# Substitutions in a minibinder against UPF0102 protein EVA82_05495

A methionine juts from a helix of the bacterial UPF0102 protein EVA82_05495, our target, toward a helical minibinder of 91 residues. However plausible they look, all structures and binding effects here are predictions, not measurements.

Target sequence: MPDQAAQGSHCETWIDATASKIISDQTSADEFAVTKQRQQTGAAGEQIACDFLQELGYRIVERNHRTRLGELDIIAEYKEFLIFCEVKTRKGCGGPHPSLSVTMKKIAKLRQLGELYLSLKHLKHMQPRFDVIAIQLVDGKPPNIDHFINAF

Starting binder: MSEEEREENYFALGAARFYALILTEAEGEEFDMAFAELLKALDYAVKKGSKVDGEKALRLLEENKEKKPQYADKIQILIDKLKLIVEKKSQ

Predicted structure:
């Protein structure tokens, strides 16, 4: 389904883990494989979340905004809102709802990062909004997406 | 948008469901922090006469009350306040 270029976002990130090519002169093949699978699962989840938001009419402003204080997964714009969207992805059946890995400490950090972003980008005229998108991936089935609008 | 309008929009978009889910696993200080956040949002919404789609949040809070009897009194406070603002289906 073609639904990716409408907003001019920074969405083309399903790309290799170049770091994984460099690391592997050691014996940790099983640890490397598990780490790579988790990275691929997270990257797939973020792409699914971007596609989902774009289908709803959101414009993706930035992905994976990293600072020394932490990372904002997806930053999007919709109407008067600048939305900081945390994406939680889980692969497989069962287990707790993916959003349960969002702690109160993480919430406080995300609020701090969002305020810093608004200030540094001179966007304090926008209304900040913090969303959570929880994604469950099960092989052979469509993604299960749970979107918490204005979660915190 | 005014600060008060922002707070109404915040609650109307679903914070109650998110925090009700967080309270499912939260214990001790984590529970108290999430409880305080949700209580503040509910108190504001009740004061303003807001209506929200809160049926999933109510279901989660009722389940949490059953599963966590040590928090039942606090969870009941949240349930009572949320019921004041839940938008009822047509009757």
């Amino acid at each position: 389904m073609p639904d990716q270029a409408a907003q001019g976002s920074h969405c083309e990130t399903w790309i290799d883990a170049t770091a994984s090519k460099i690391i592997s002169d050691q014996t940790s093949a099983d640890e490397f494989a598990v780490t790579k699978q988790r990275q691929q699962t997270g990257a797939a989840g973020e792409q699914i979340a971007c596609d989902f938001l774009q289908e709803l009419g959101y414009r993706i402003v930035e992905r994976n905004h990293r600072t020394r204080l932490g990372e904002l997964d997806i930053i999007a714009e919709y109407k008067e809102f600048l939305i900081f969207c945390e994406v939680k992805t889980r692969k497989g059946c069962g287990g707790p709802h993916p959003s349960l890995s969002v702690t109160m400490k993480k919430i406080a950090k995300l609020r701090q990062l969002g305020e810093l972003y608004l200030s540094l980008k001179h966007l304090k005229h926008m209304q900040p909004r913090f969303d959570v998108i929880a994604i469950q991936l099960v092989d052979g089935k469509p993604p299960n997406i749970d979107h918490f609008i204005n979660a915190f | 948008m005014s600060e008060e309008e922002r707070e109404e929009n915040y609650f109307a978009l679903g914070a109650a469901r998110f925090y009700a889910l967080i309270l499912t696993e939260a214990e001790g200080e984590e529970f108290d922090m999430a409880f305080a956040e949700l209580l503040k949002a509910l108190d504001y919404a009740v004061k303003k006469g807001s209506k929200v789609d809160g049926e999933k949040a109510l279901r989660l809070l009722e389940e949490n009350k059953e599963k966590k009897p040590q928090y039942a009194d606090k969870i009941q406070i949240l349930i009572d306040k949320l019921k004041l603002i839940v938008e009822k289906k047509s009757q």

That methionine is target M104. Each mutant is built on the running best, initially the starting binder, and compared with it. Residues belong to the binder unless marked as the target's.

## A to F at position 34, E to A at position 63

A34, in helix 2, rests against target M104; E63, in helix 3, has no lasting target contact. Does this mutant bind better?

Result: No, it is predicted to bind worse. F34 reaches target M104 and I107, but the binder shifts, and F18 and Y19 lose contacts. The ring may crowd its neighbours.

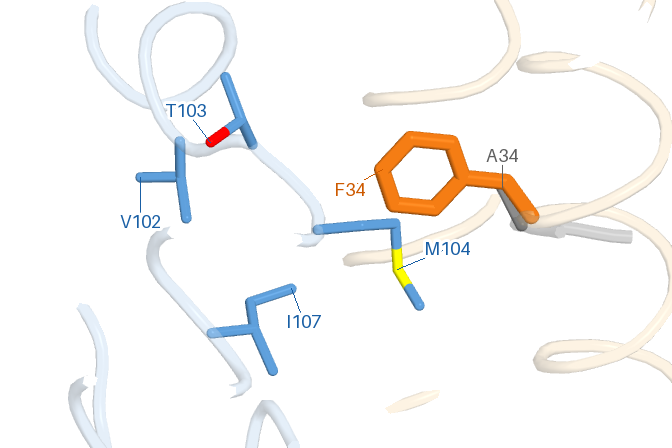
A to F at position 34 near target M104 and I107, with the old side chain gray, the new orange and the target blue. These views use one predicted model apiece and draw its polar contacts as dashes; the discussion ignores those that don't recur across predictions.

## Y to M at position 19, A to K at position 34

Y19, in helix 1, lies against target M104 and F152; A34 also meets that methionine. What happens to binding?

Result: It likely drops sharply. The binder cannot be placed reliably. Losing a ring or bringing charge to a hydrophobic patch could be responsible.

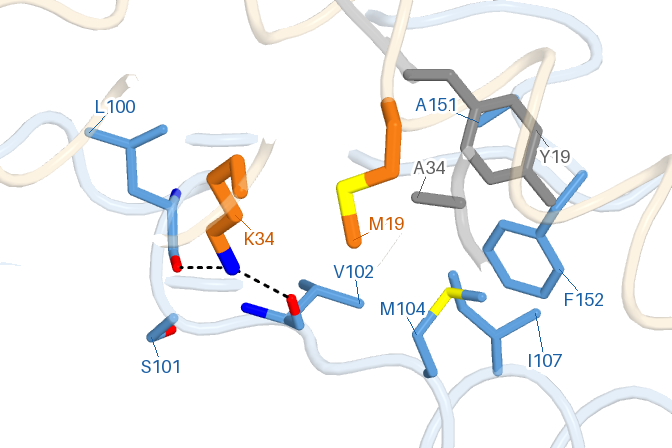
Y to M at position 19 and A to K at position 34, with target M104 and F152.

## Y to T at position 10, R to Y at position 17

In helix 1, Y10 touches target N150, while R17 forms a salt bridge with target D146 and leans on target F148. What does this pair do to affinity?

Result: It greatly reduces predicted affinity. T10 only grazes target N150. Y17 still meets target F148 but, being neutral, loses the salt bridge, a plausible cost.

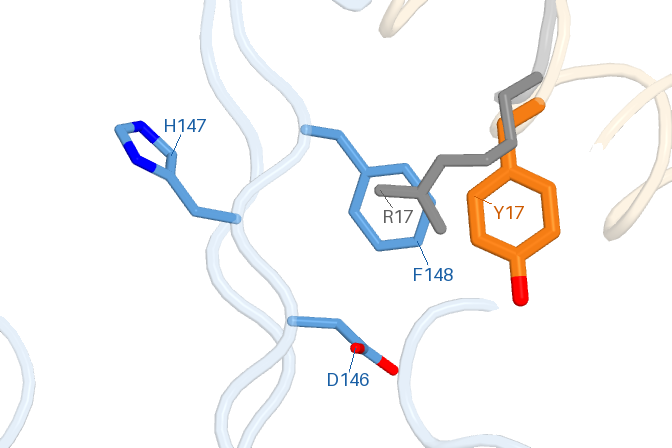
R to Y at position 17, with target D146 and F148.

## N to W at position 9, E to L at position 30

N9, in helix 1, has no regular target partner. E30, in helix 2, touches target M104 and hydrogen-bonds to its backbone. Is this mutant predicted to be the better binder?

Result: No, predicted far worse. Its placement is uncertain. Leucine's side chain cannot hydrogen-bond, though the bulky tryptophan may also contribute.

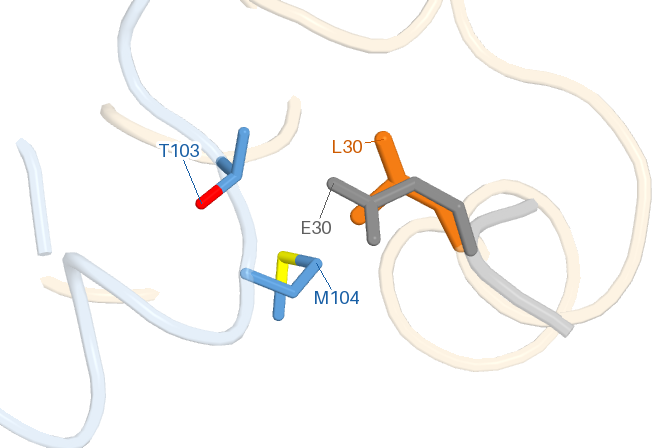
E to L at position 30, overlaid on the earlier pose near target M104.

## F to N at position 11, A to R at position 15

Both helix 1 residues brush target N150, and A15 also skims target I149 and A151. Do these substitutions weaken the interaction?

Result: No, the predicted interaction is essentially unaffected. R15 hydrogen-bonds to target N150, while N11 loses contact and E37 loses its salt bridge to target R111. Gains and losses may cancel.

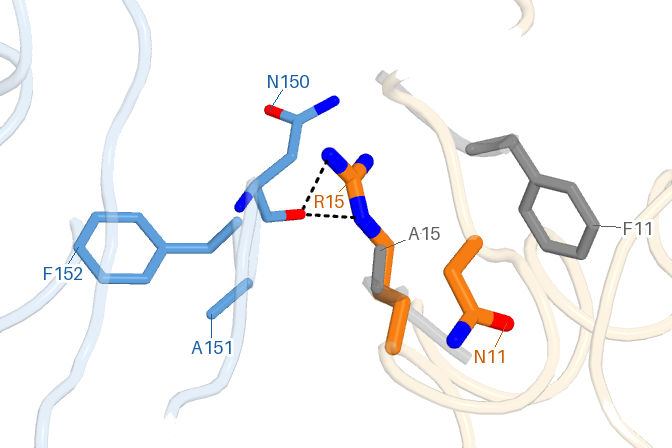
F to N at position 11 and A to R at position 15, with target N150 and F152.

## A to V at position 57, N to F at position 64

Neither helix 3 residue consistently touches the target. How would you describe the impact on binding?

Result: Positive, most likely; this becomes the running best. V57 brushes target I15, and F64 makes no lasting contact. The binder shifts, settling F11 against target F81, R129 and I149, so the benefit may be indirect.

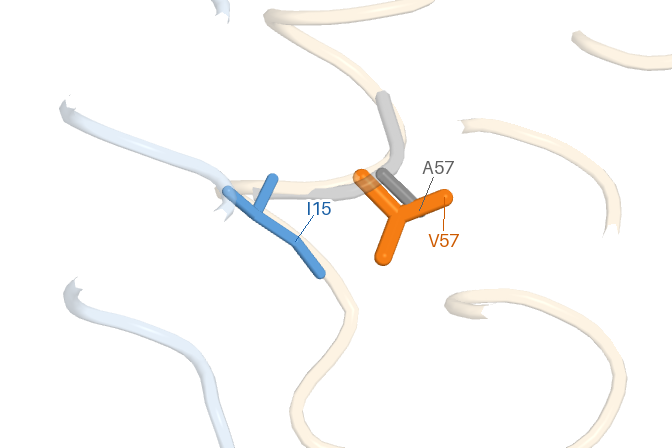
A to V at position 57, with the old binder overlaid on the new pose near target I15.

## Y to E at position 10, A to K at position 15

Y10 now only skims target I149; A15 brushes target I149, N150 and A151. Does this mutant bind better?

Result: Yes, better by prediction, and both substitutions carry forward. E10 rests against target I149. K15 meets target N150 and hydrogen-bonds to the backbone of target F152. Together these may outweigh repulsion between K15 and target R111.

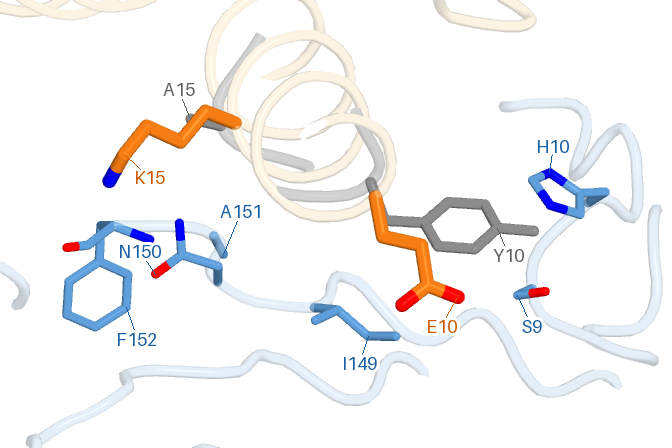
Y to E at position 10 and A to K at position 15, with target I149, N150 and F152.

## A to F at position 34, E to A at position 63, on the updated binder

A34 now just grazes target M104, and E63 still lacks a target partner. What happens to binding?

Result: It likely falls steeply. F34 meets target T103, M104 and I107, and A63 reaches target I23. The binder shifts, and F18, Y19 and L21 lose contacts that may be worth more.

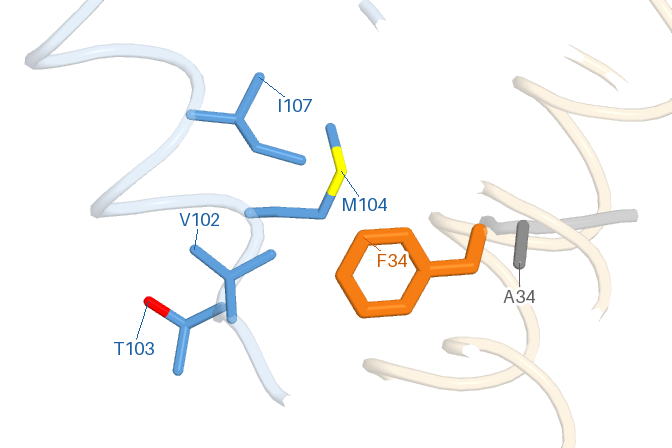
A to F at position 34, with target T103, M104 and I107.

## Y to Q at position 19, A to F at position 34

Y19 lies against target M104 and F152, with A34 at the methionine's edge. What do these changes do to affinity?

Result: They lower predicted affinity greatly. Q19 hydrogen-bonds to the backbone of target A151, and F34 touches target M104 and I107. Apparently neither replaces the tyrosine's packing.

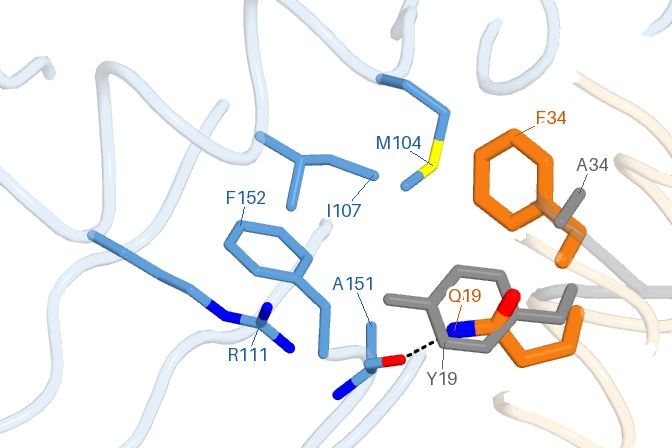
Y to Q at position 19 and A to F at position 34, with target M104 and A151.

## L to D at position 21, E to H at position 37

L21, in helix 1, contacts target H97 and F148. E37, in helix 2, pairs with target R111. Is this the better binder?

Result: No, predicted much worse. No dependable arrangement emerges. Aspartate brings charge to a hydrophobic contact, and histidine lacks the negative charge for the salt bridge; either could hurt.

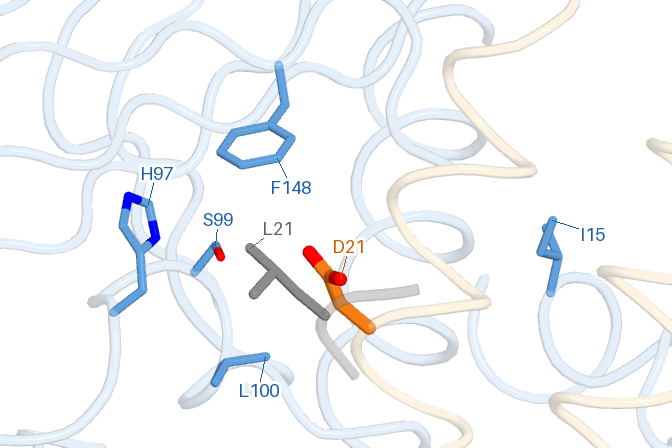
L to D at position 21, with target H97 and F148.

## S to I at position 50, V to I at position 52

Both are loop residues without lasting target contact. Does this pair weaken the interaction?

Result: Yes, severely, by prediction. Neither isoleucine engages the target, yet Y19 loses target F152 and E37 its salt bridge. The contacts do not explain how.

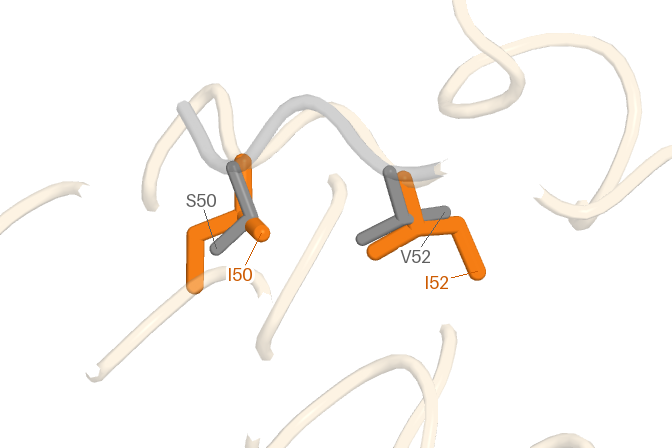
S to I at position 50 and V to I at position 52, with no target residue near enough to draw.

## L to N at position 21, E to N at position 25

L21 sits against target H97 and F148; E25, also in helix 1, touches target A19 and L100. What is the impact on binding?

Result: Strongly negative, most likely. N25 keeps only target L100, and N21 merely skims its surroundings. A polar amide probably suits these rings less well than leucine.

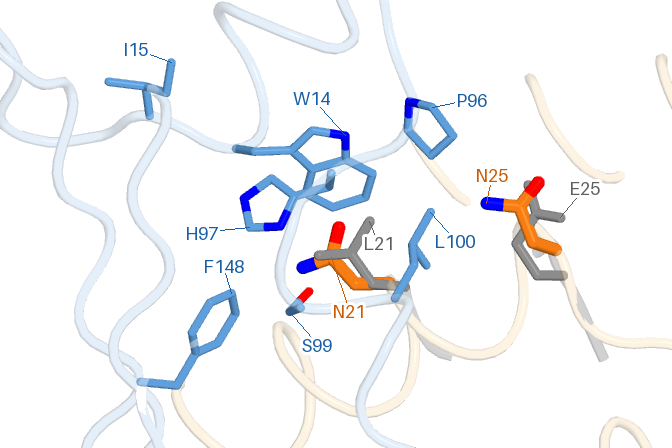
L to N at position 21 and E to N at position 25, with target H97, L100 and F148.

## F to K at position 18, K to Y at position 56

F18, in helix 1, nestles among target V102, I107, V132, F148, A151 and F152. K56, in helix 3, touches target E12. Does this mutant bind better?

Result: No, it is expected to bind far worse. Its position on the target is unresolved. Burying charge in that hydrophobic pocket would be costly, though Y56 may share responsibility.

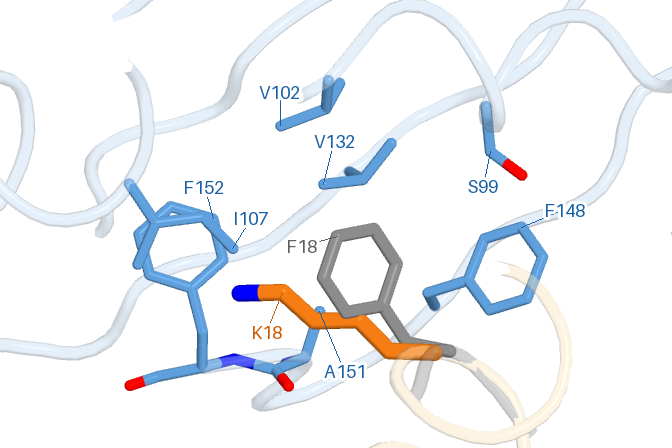
F to K at position 18, overlaid on the earlier pose near target I107, V132 and F148.

## F to W at position 18, K to E at position 68

F18 occupies the pocket; K68, in a loop, has no target partner. What happens to binding?

Result: It likely goes far down. E68 stays unengaged. W18 keeps only target V132, F148 and A151, while R17 and E30 lose hydrogen bonds to the target backbone. The larger ring may fit poorly.

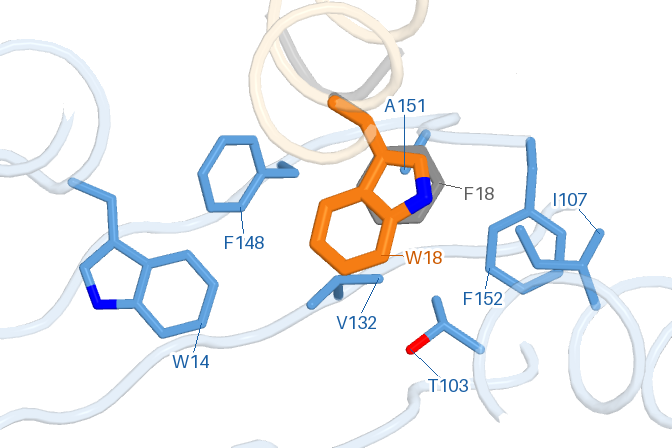
F to W at position 18, with target V132, F148 and A151.

## E to Y at position 10, Y to I at position 19

E10 meets target I149, and Y19 target M104 and F152. What does this pair do to affinity?

Result: Predicted affinity drops markedly. Both replacements touch the target only lightly, the binder shifts, and E3 loses its salt bridge to target K79. Isoleucine may lack the tyrosine's reach.

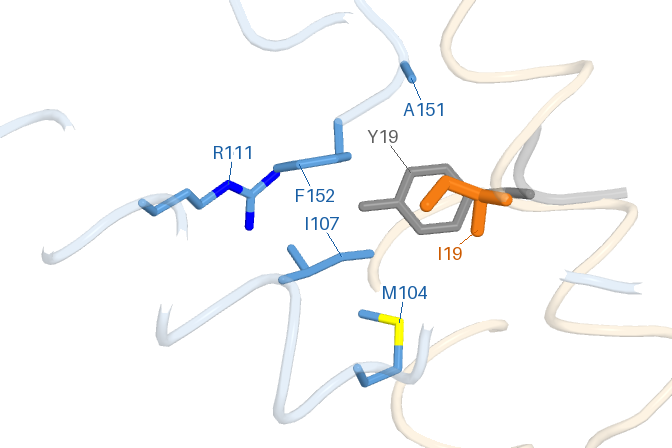
Y to I at position 19, with target M104, I107 and F152.

## F to V at position 18, E to A at position 25

F18 fills the pocket, and E25 touches target A19 and L100. Is this the better binder?

Result: No, predicted far worse. A25 loses contact, and V18 keeps only target F148 and A151, probably leaving the pocket underfilled.

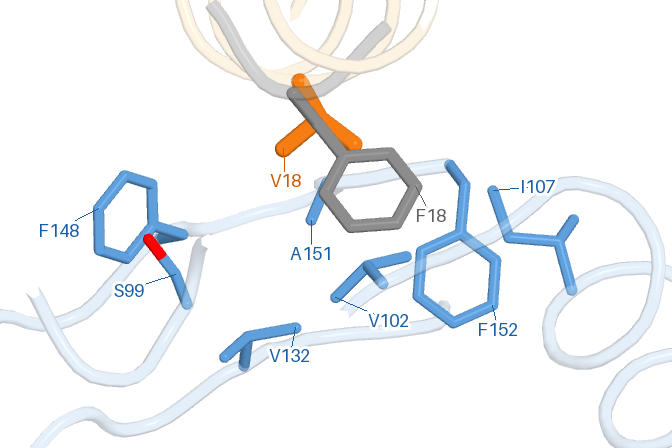
F to V at position 18, with target V132, F148 and A151.

## R to Y at position 6, E to K at position 30

R6, in helix 1, has no steady target partner; E30 hydrogen-bonds to the backbone of target M104. Does this pair weaken the interaction?

Result: Yes, the modelled interaction is much weaker. Neither replacement engages the target. Lysine cannot accept a hydrogen bond as glutamate does, a plausible cause.

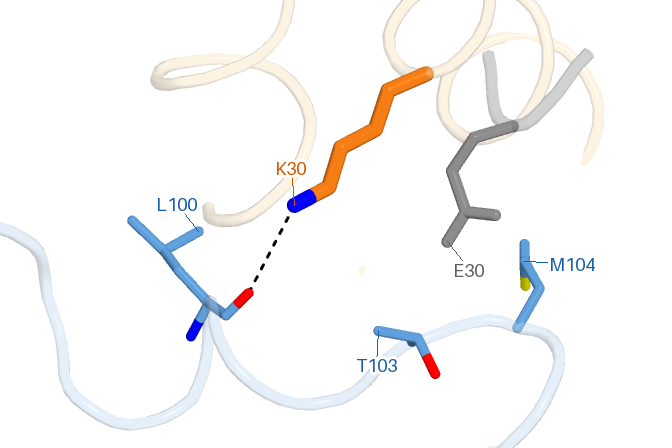
E to K at position 30, with target T103 and M104.

## E to I at position 10, R to H at position 17

E10 touches target I149. R17 pairs with target D146, hydrogen-bonds to the backbone of target H147 and leans on target F148. What is the impact on binding?

Result: Negative, most likely. I10 keeps target I149, but H17 retains only target F148. Shorter and mostly neutral, histidine seems unable to replace arginine's polar bonds.

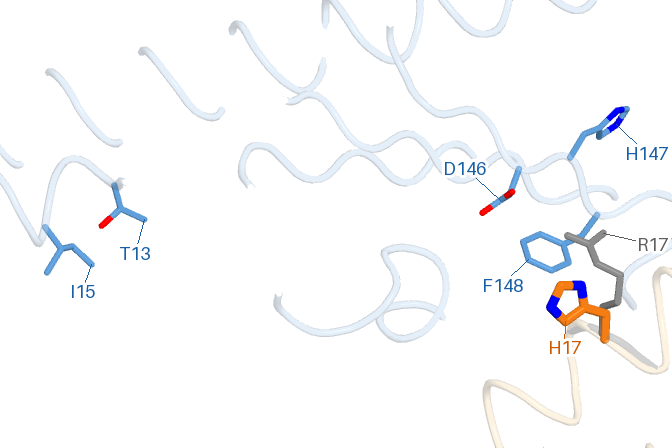
R to H at position 17, with target D146, H147 and F148.

## The best design

The overall best carries Y to E at position 10, A to K at position 15, A to V at position 57 and N to F at position 64. It is predicted to bind far better than the starting binder, with a confidently modelled interface.

Final binder: MSEEEREENEFALGKARFYALILTEAEGEEFDMAFAELLKALDYAVKKGSKVDGEKVLRLLEEFKEKKPQYADKIQILIDKLKLIVEKKSQ

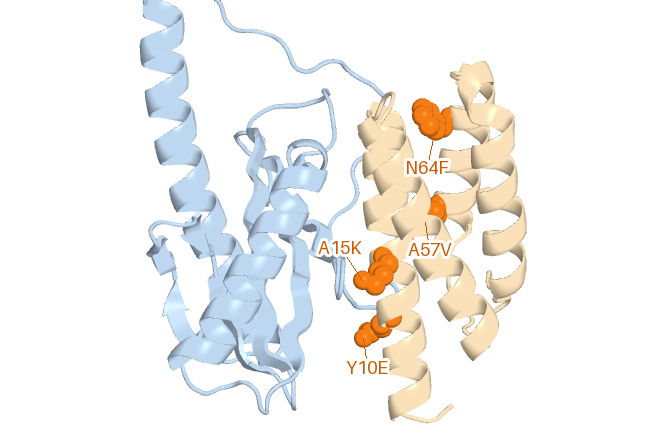
The final complex, with the target pale blue, the binder pale orange and changed side chains as orange spheres.

## What this target wants

Substitutions came in pairs, so individual roles are inferred. The predictions favor a hydrophobic centre: F18 in the pocket lined by target I107, V132 and F148, Y19 against target M104 and F152, and L21 beside target H97.

Around it, they favor positive R17 for target D146, negative E37 for target R111, and a hydrogen-bond acceptor, E30, for the backbone of target M104. E10 with K15 suits the loop from target I149 to F152, while V57 with F64 may help seat F11 against the target.

They disfavor resizing or charging position 18, removing the ring at 19, making 21 polar and placing phenylalanine at 34. Even bulkier residues in the loop at 50 and 52, away from the target, are predicted to be costly.